Nanobody substitutions against SpoVG

The starting design is a nanobody set against SpoVG, a DNA-binding cell septation regulator from Eubacteriales. All structures and binding effects here are inferred by computation, not measured.

Target: MQITRVKVRLIPDKPRLKGLSSITLDGDLTINDIKIIQSDGRFFAEFPKHQFAKKNHLEYIVPLNPKTRHMIEGAILQEYWRAITKERDAAIHAG

Starting nanobody, numbered sequentially: QVQLQESGGGLVQAGGSLRLSCAASGSIYSIAVMGWYRQAPGKEREFVATITSGGRINYADSVKGRFTISRDNAKNTVYLQMNSLKPEDTAVYYCAVLAKVSPGSHRYEAYWGQGTQVTVSS

This is the structural model for those sequences.
Amino acid sequence: MQITRVKVRLIPDKPRLKGLSSITLDGDLTINDIKIIQSDGRFFAEFPKHQFAKKNHLEYIVPLNPKTRHMIEGAILQEYWRAITKERDAAIHAG
Amino acid sequence: QVQLQESGGGLVQAGGSLRLSCAASGSIYSIAVMGWYRQAPGKEREFVATITSGGRINYADSVKGRFTISRDNAKNTVYLQMNSLKPEDTAVYYCAVLAKVSPGSHRYEAYWGQGTQVTVSS
């Protein structure tokens, strides 16, 4: 399974939600509305969830293993990092 | 806690080549993205290249065809082969990673190196 397209749209003026993304798998299936979340300098992708399932926040789309989740998250965050440099939203900390 | 050790910078004439290396060490569970950014004097830090653990690569348009990024997942090391260097490539080059430090988290943190100077003389 290969990611054939990654798109990121930056969302300004939100404390945690930094963008929305979509991925295309094998040129055959697109998953939309994958959220890019930043909290305290930490980043992760959040797959679409059932909004009204209060207890478990069940995802509509579930990566079936850690390798698949890591591959998808890596591609999304890679594109996010590239996009924020273009938008001059780079609060880059010199280490 | 992740530490980044950069090497390979220096002075080179236009048209020349350099190879940058950056090794990540410390408390590392996984590294989703490794890459390079650069900052010339008086300019904003800009994206150069990134590579995922699965081998997905992004380049800035200004370096495509001249720079090659690679990584060794077993060594947690990223490389940047820079060919056909131009004076406008002169900058401090920063290694950057998005890494998890524990298996129980889905969260990545950004870590940055201290930078290595690349100077391209005409």

The binder lies along a target helix. Its CDR2 residues Thr50, Thr52, Arg56 and Asn58 surround target Gln78, while Val33 of CDR1 and Ala96, Leu98 and Ala110 of CDR3 gather around target Trp81. Framework residues Tyr37 and Phe47 cover target Thr85, and CDR3 reaches a neighboring strand, where binder Tyr108 pairs backbones with target Phe43. Each mutant is made from and compared with the template, the best design so far.

Ala96 to Phe in CDR3 makes computed binding go up. Both side chains rest against target Trp81, but the phenyl ring offers the indole much more nonpolar surface, which probably outweighs binder Leu98 losing touch with target Phe43. Phe96 enters the template.

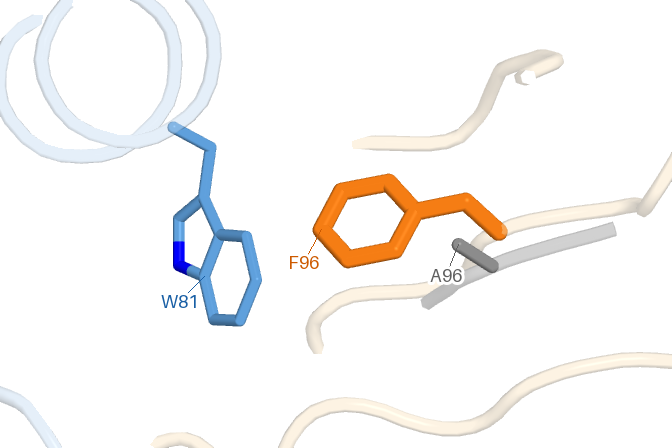
Ala96 to Phe beside target Trp81, with the old side chain gray, the new one orange and the target blue. Only one of the repeated predictions is pictured each time, with dashes for its possible hydrogen bonds; the text follows the consensus of the predictions, so the two can differ.

With Ser30 to Leu in CDR1 and Asn58 to Leu in CDR2, the modelled interaction gets stronger. Leu30 settles against target His70, which serine only grazes, and Leu58 keeps asparagine's contacts with target Gln78 and Arg82. Binder Tyr108 also gains a hydrogen bond to target Glu73. Either leucine could help by burying more surface, and both are carried forward.

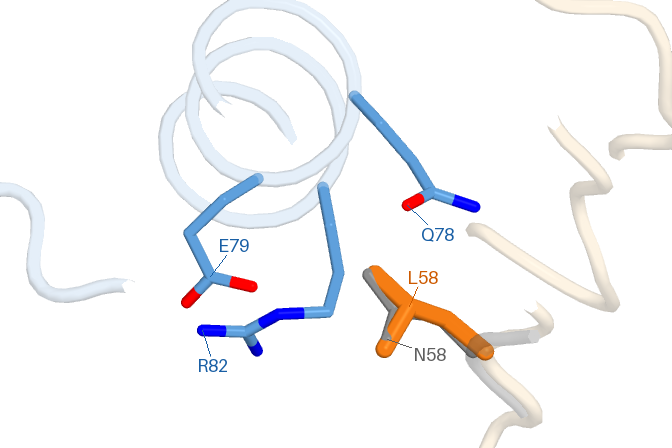
Asn58 to Leu with target Gln78, Glu79 and Arg82.

Arg56 to Asn and Leu58 to Tyr, both in CDR2, give a mutant far less likely to bind, by the model. In the template, Arg56 lies against target Val6 and Ala75, and Leu58 against target Gln78 and Arg82. The mutant cannot be placed reliably, so lost reach at 56 and crowding at 58 are only guesses. The template stands.

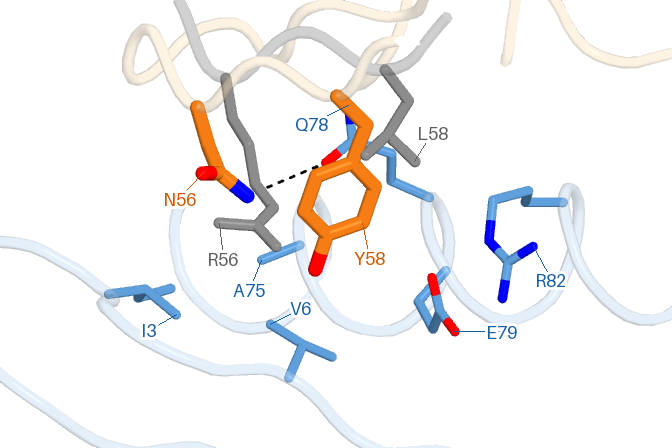
Leu58 to Tyr and Arg56 to Asn among target Ile3, Val6, Ala75, Gln78 and Arg82.

Tyr29 to Ser in CDR1, paired with Leu58 to Val, leaves computed binding about level. Ser29 gives up a faint contact with target His70, valine keeps target Gln78 but not Arg82, and binder Glu44 leaves target Ile92. These contacts appear to matter little, and neither substitution is kept.

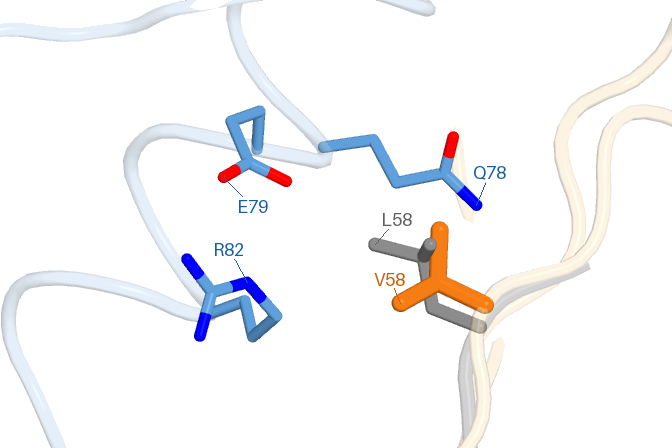
Leu58 to Val with target Gln78, Glu79 and Arg82.

The mutant combining Leu58 to Gly with Tyr108 to Arg in CDR3 is expected to be a much weaker binder. Besides pairing with the strand, the template's Tyr108 hydrogen-bonds to target Glu73 and leans on target Leu77. Arginine lacks that ring, and glycine has no side chain to cover target Gln78 and Arg82. Either loss could be responsible, but no dependable bound arrangement emerges to inspect. Both substitutions are dropped.

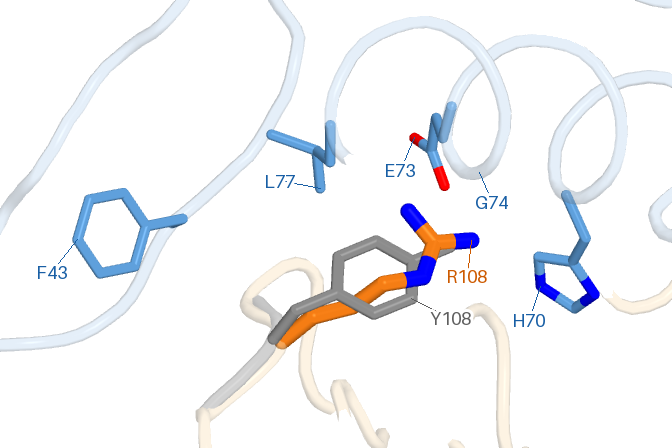
Tyr108 to Arg, overlaid on the template's pose, with target Phe43, Glu73 and Leu77.

Leu58 to Thr together with Phe96 to Ala is computed to be unfavorable. Threonine retains target Arg82 but loses Gln78, and alanine meets target Trp81 with only a methyl group. Binder Tyr37 trades its hydrogen bond to that tryptophan's backbone for packing, and binder Leu98 regains target Phe43. Reduced nonpolar cover at either site is a plausible cause, and the template is unchanged.

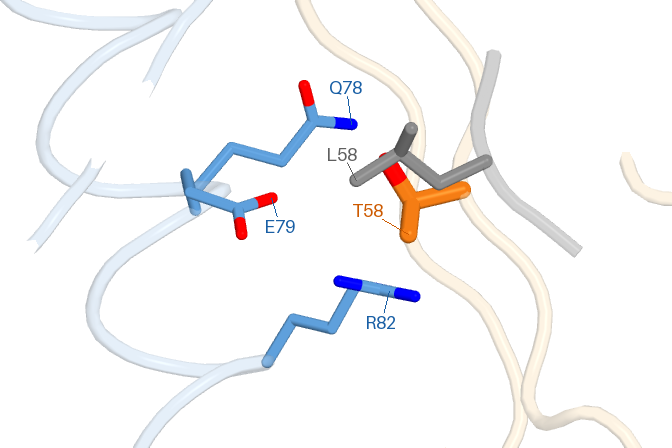
Leu58 to Thr with target Gln78, Glu79 and Arg82.

His106 to Arg in CDR3 makes no appreciable difference to the modelled interaction. Histidine only skims target Phe43 and Phe44, whereas arginine forms a salt bridge with target Glu73. It also approaches the positive target Arg69, so attraction and repulsion may cancel. His106 stays.

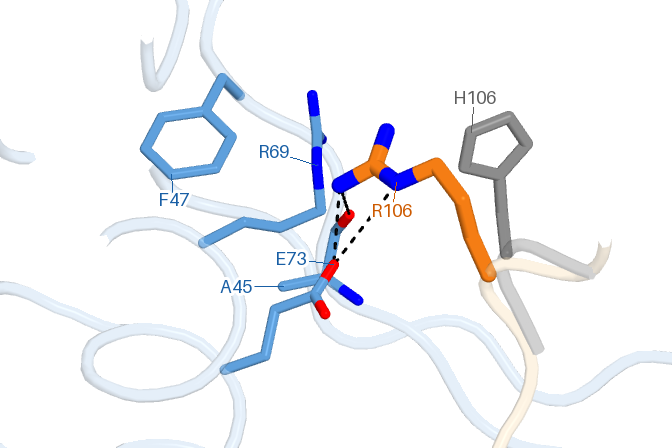
His106 to Arg with target Ala45, Phe47, Arg69 and Glu73.

After Ile51 to Gln in CDR2 and Arg107 to Val in CDR3, computed binding holds roughly steady. Position 51 hardly reaches target Gln78 in either form. Valine preserves arginine's packing against target Arg42 and Phe44 but not its hydrogen bond to target Ser39. Binder Lys100 loses its salt bridge to target Glu73, perhaps offset by binder Val101 and His106 meeting target Arg42 and Arg69, respectively. The mutant is set aside.

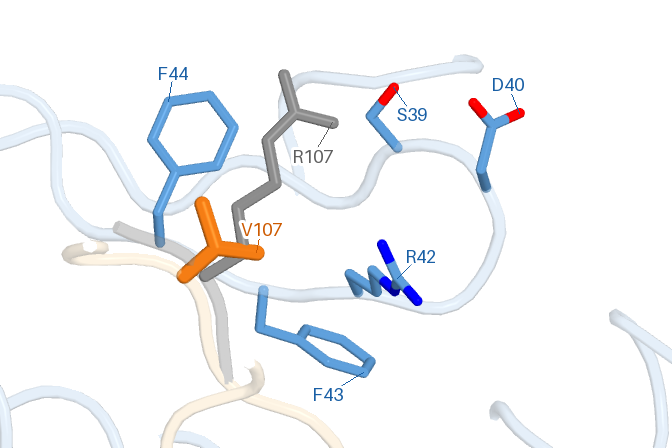
Arg107 to Val with target Ser39, Arg42 and Phe44.

With Thr52 to Asn in CDR2 and Phe96 to Gly, the modelled interaction gets weaker. Asparagine adds a hydrogen bond to target Gln78, but glycine scarcely reaches target Trp81. Binder Val33 and Tyr37 now lean on that tryptophan, apparently without making up for the ring. Its removal is the likelier cause, though it is not tested alone. Thr52 and Phe96 remain.

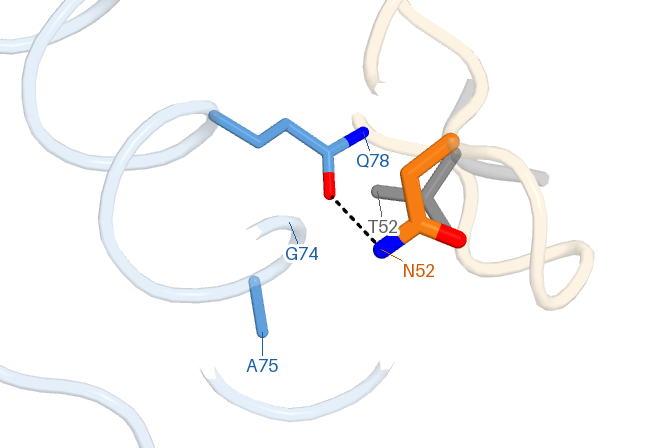
Thr52 to Asn with target Gly74, Ala75 and Gln78.

Gly54 to Ala in CDR2 and Glu109 to Ala in CDR3 make the design more likely to bind, by the model. The new methyl at 54 reaches target Met71, whereas glycine has no lasting contact. Ala109 still touches target Arg42, without glutamate's salt bridge. Binder Lys100 exchanges its bridge to target Glu73 for contact with target His70, and binder Val101 and His106 settle against target Arg42 and Arg69. Added packing seems to outweigh the lost ion pairs, though neither substitution can be credited alone. Both join the template.

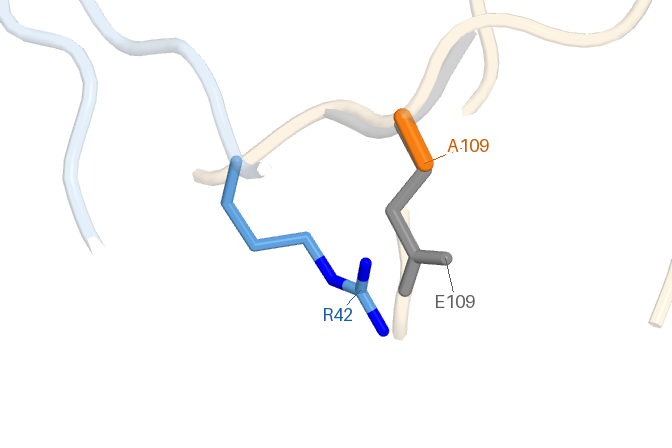
Glu109 to Ala beside target Arg42.

Ile51 to Tyr with Tyr108 to Pro sends computed binding sharply down, and the binder finds no credible placement. Proline lacks an amide hydrogen and restricts the backbone, so it probably disrupts pairing with target Phe43 while removing the aromatic ring from target Glu73 and Leu77. Ile51 is marginal to the interface, but a bulky tyrosine there may also disturb CDR2. Neither is retained.

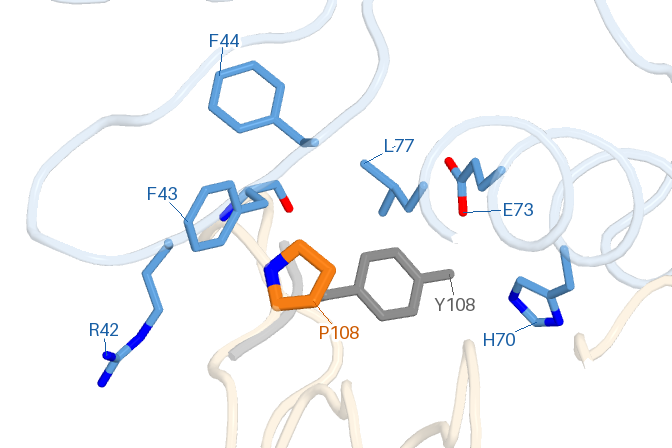
Tyr108 to Pro, overlaid on the template's pose, with target Phe43, Glu73 and Leu77.

His106 to Arg, repeated on the current template, leaves computed binding essentially unchanged. Here histidine already rests on target Arg69 and hydrogen-bonds to Glu73. Arginine forms salt bridges with target Glu59 and Glu73 and a hydrogen bond to the Ala45 backbone, while binder Glu44 pairs with target Arg88. Repulsion from target Arg69 and the cost of desolvating charges may absorb these gains. The template keeps histidine.

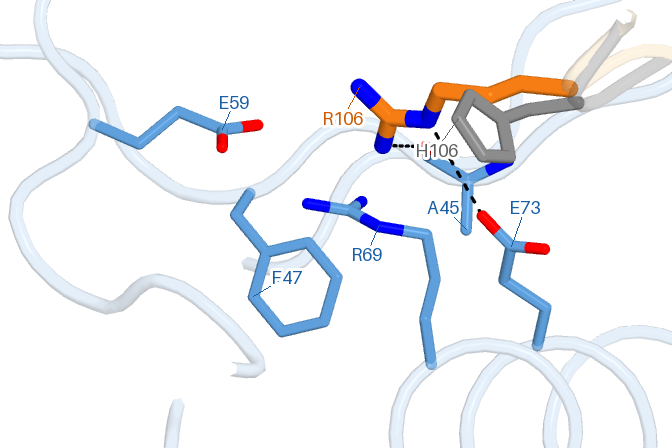
His106 to Arg with target Ala45, Glu59, Arg69 and Glu73.

Ala32 to Leu in CDR1, combined with His106 to Arg, is computed to be favorable. Where alanine only brushes target Gly74, leucine covers it along with His70 and Glu73, probably filling the hollow that glycine leaves on the helix. Arg106 again pairs with target Glu59 and Glu73 beside Arg69. Because arginine alone is neutral on this same template, the gain points to Leu32, by itself or in concert with it. Both are kept.

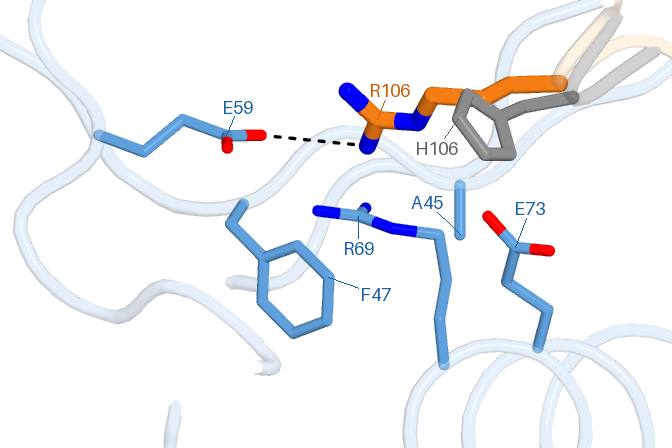
His106 to Arg among target Phe47, Glu59, Arg69 and Glu73.

Leu32 to Tyr and Thr52 to Leu yield what is expected to be a far weaker binder. Tyrosine hydrogen-bonds to the backbone of target His70 and Met71 but leaves Glu73, and Leu52 adds target Ala75. Meanwhile binder Ala54 loses target Met71, and binder Arg56 loses target Ile3 and Ala75. Two enlarged side chains over target Gly74 may crowd their neighbors off the surface. Both are discarded.

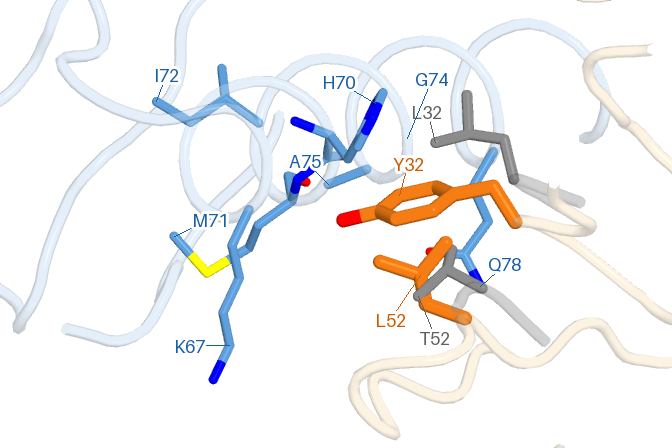
Leu32 to Tyr and Thr52 to Leu with target His70, Met71, Gly74, Ala75 and Gln78.

For Leu30 to Asn with Arg56 to Asn, computed binding goes down. Asn30 keeps little of leucine's contact with target His70. Asn56 adds a hydrogen bond to target Gln78, but gives up arginine's bond to the Ile3 backbone and its packing against Ala75. Lost coverage at either position could explain the decline, and the template holds.

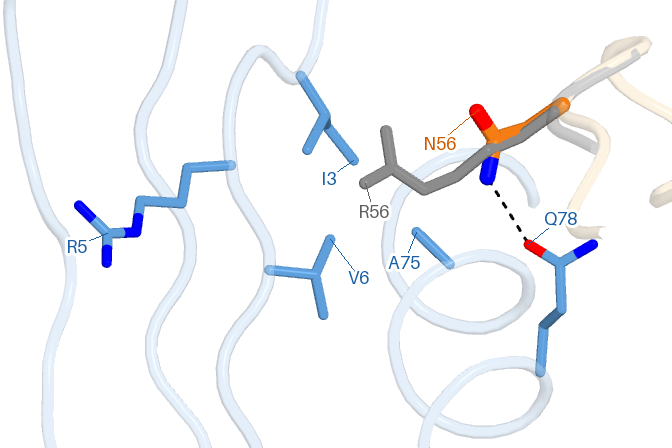
Arg56 to Asn with target Ile3, Val6, Ala75 and Gln78.

Ile51 to Ala is computed to be about neutral. Both residues make only glancing contact with target Gln78, so the larger side chain seems to contribute little to the interface. Ile51 is left in place.

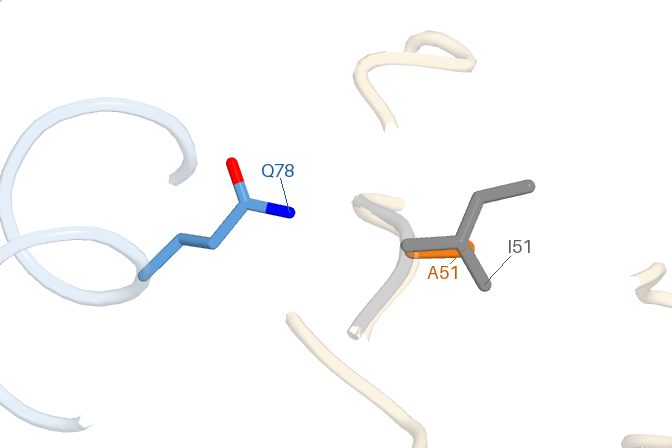
Ile51 to Ala near target Gln78.

The best design overall carries Ser30 to Leu, Ala32 to Leu, Gly54 to Ala, Asn58 to Leu, Ala96 to Phe, His106 to Arg and Glu109 to Ala. It is expected to be a far stronger binder than the starting nanobody, and its interface is predicted with confidence.

Final nanobody: QVQLQESGGGLVQAGGSLRLSCAASGSIYLILVMGWYRQAPGKEREFVATITSAGRILYADSVKGRFTISRDNAKNTVYLQMNSLKPEDTAVYYCFVLAKVSPGSRRYAAYWGQGTQVTVSS

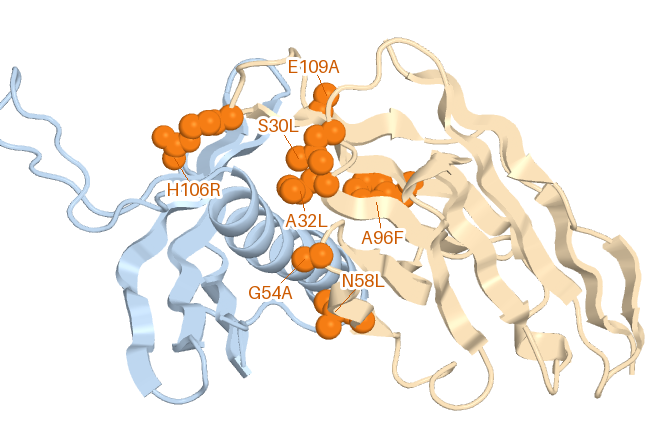
The whole final complex, with the target pale blue, the binder pale orange and the side chains that differ from the start as orange spheres.

Against SpoVG, the predictions favor well-fitted nonpolar cover along the target helix from His70 to Thr85. That means an aromatic ring at binder position 96 against target Trp81, leucines at 30 and 32 over target His70 and Gly74, alanine at 54 by target Met71, and leucine or valine at 58 on target Gln78. The evidence is clearest for Phe96, followed by Leu32, while the rest comes from paired substitutions. The favored designs also keep binder Tyr108 paired with target Phe43, Thr50 hydrogen-bonded to target Gln78, and the long Arg56 reaching across target Ala75.

Extra salt bridges bring little predicted benefit by themselves, and binder positions 29, 51, 106, 107 and 109 tolerate at least some change. The substitutions to avoid, each seen only in combination, are shrinking Phe96, replacing Tyr108 with arginine or proline, putting asparagine at 30 or 56, putting glycine, threonine or tyrosine at 58, and enlarging Leu32 and Thr52 together.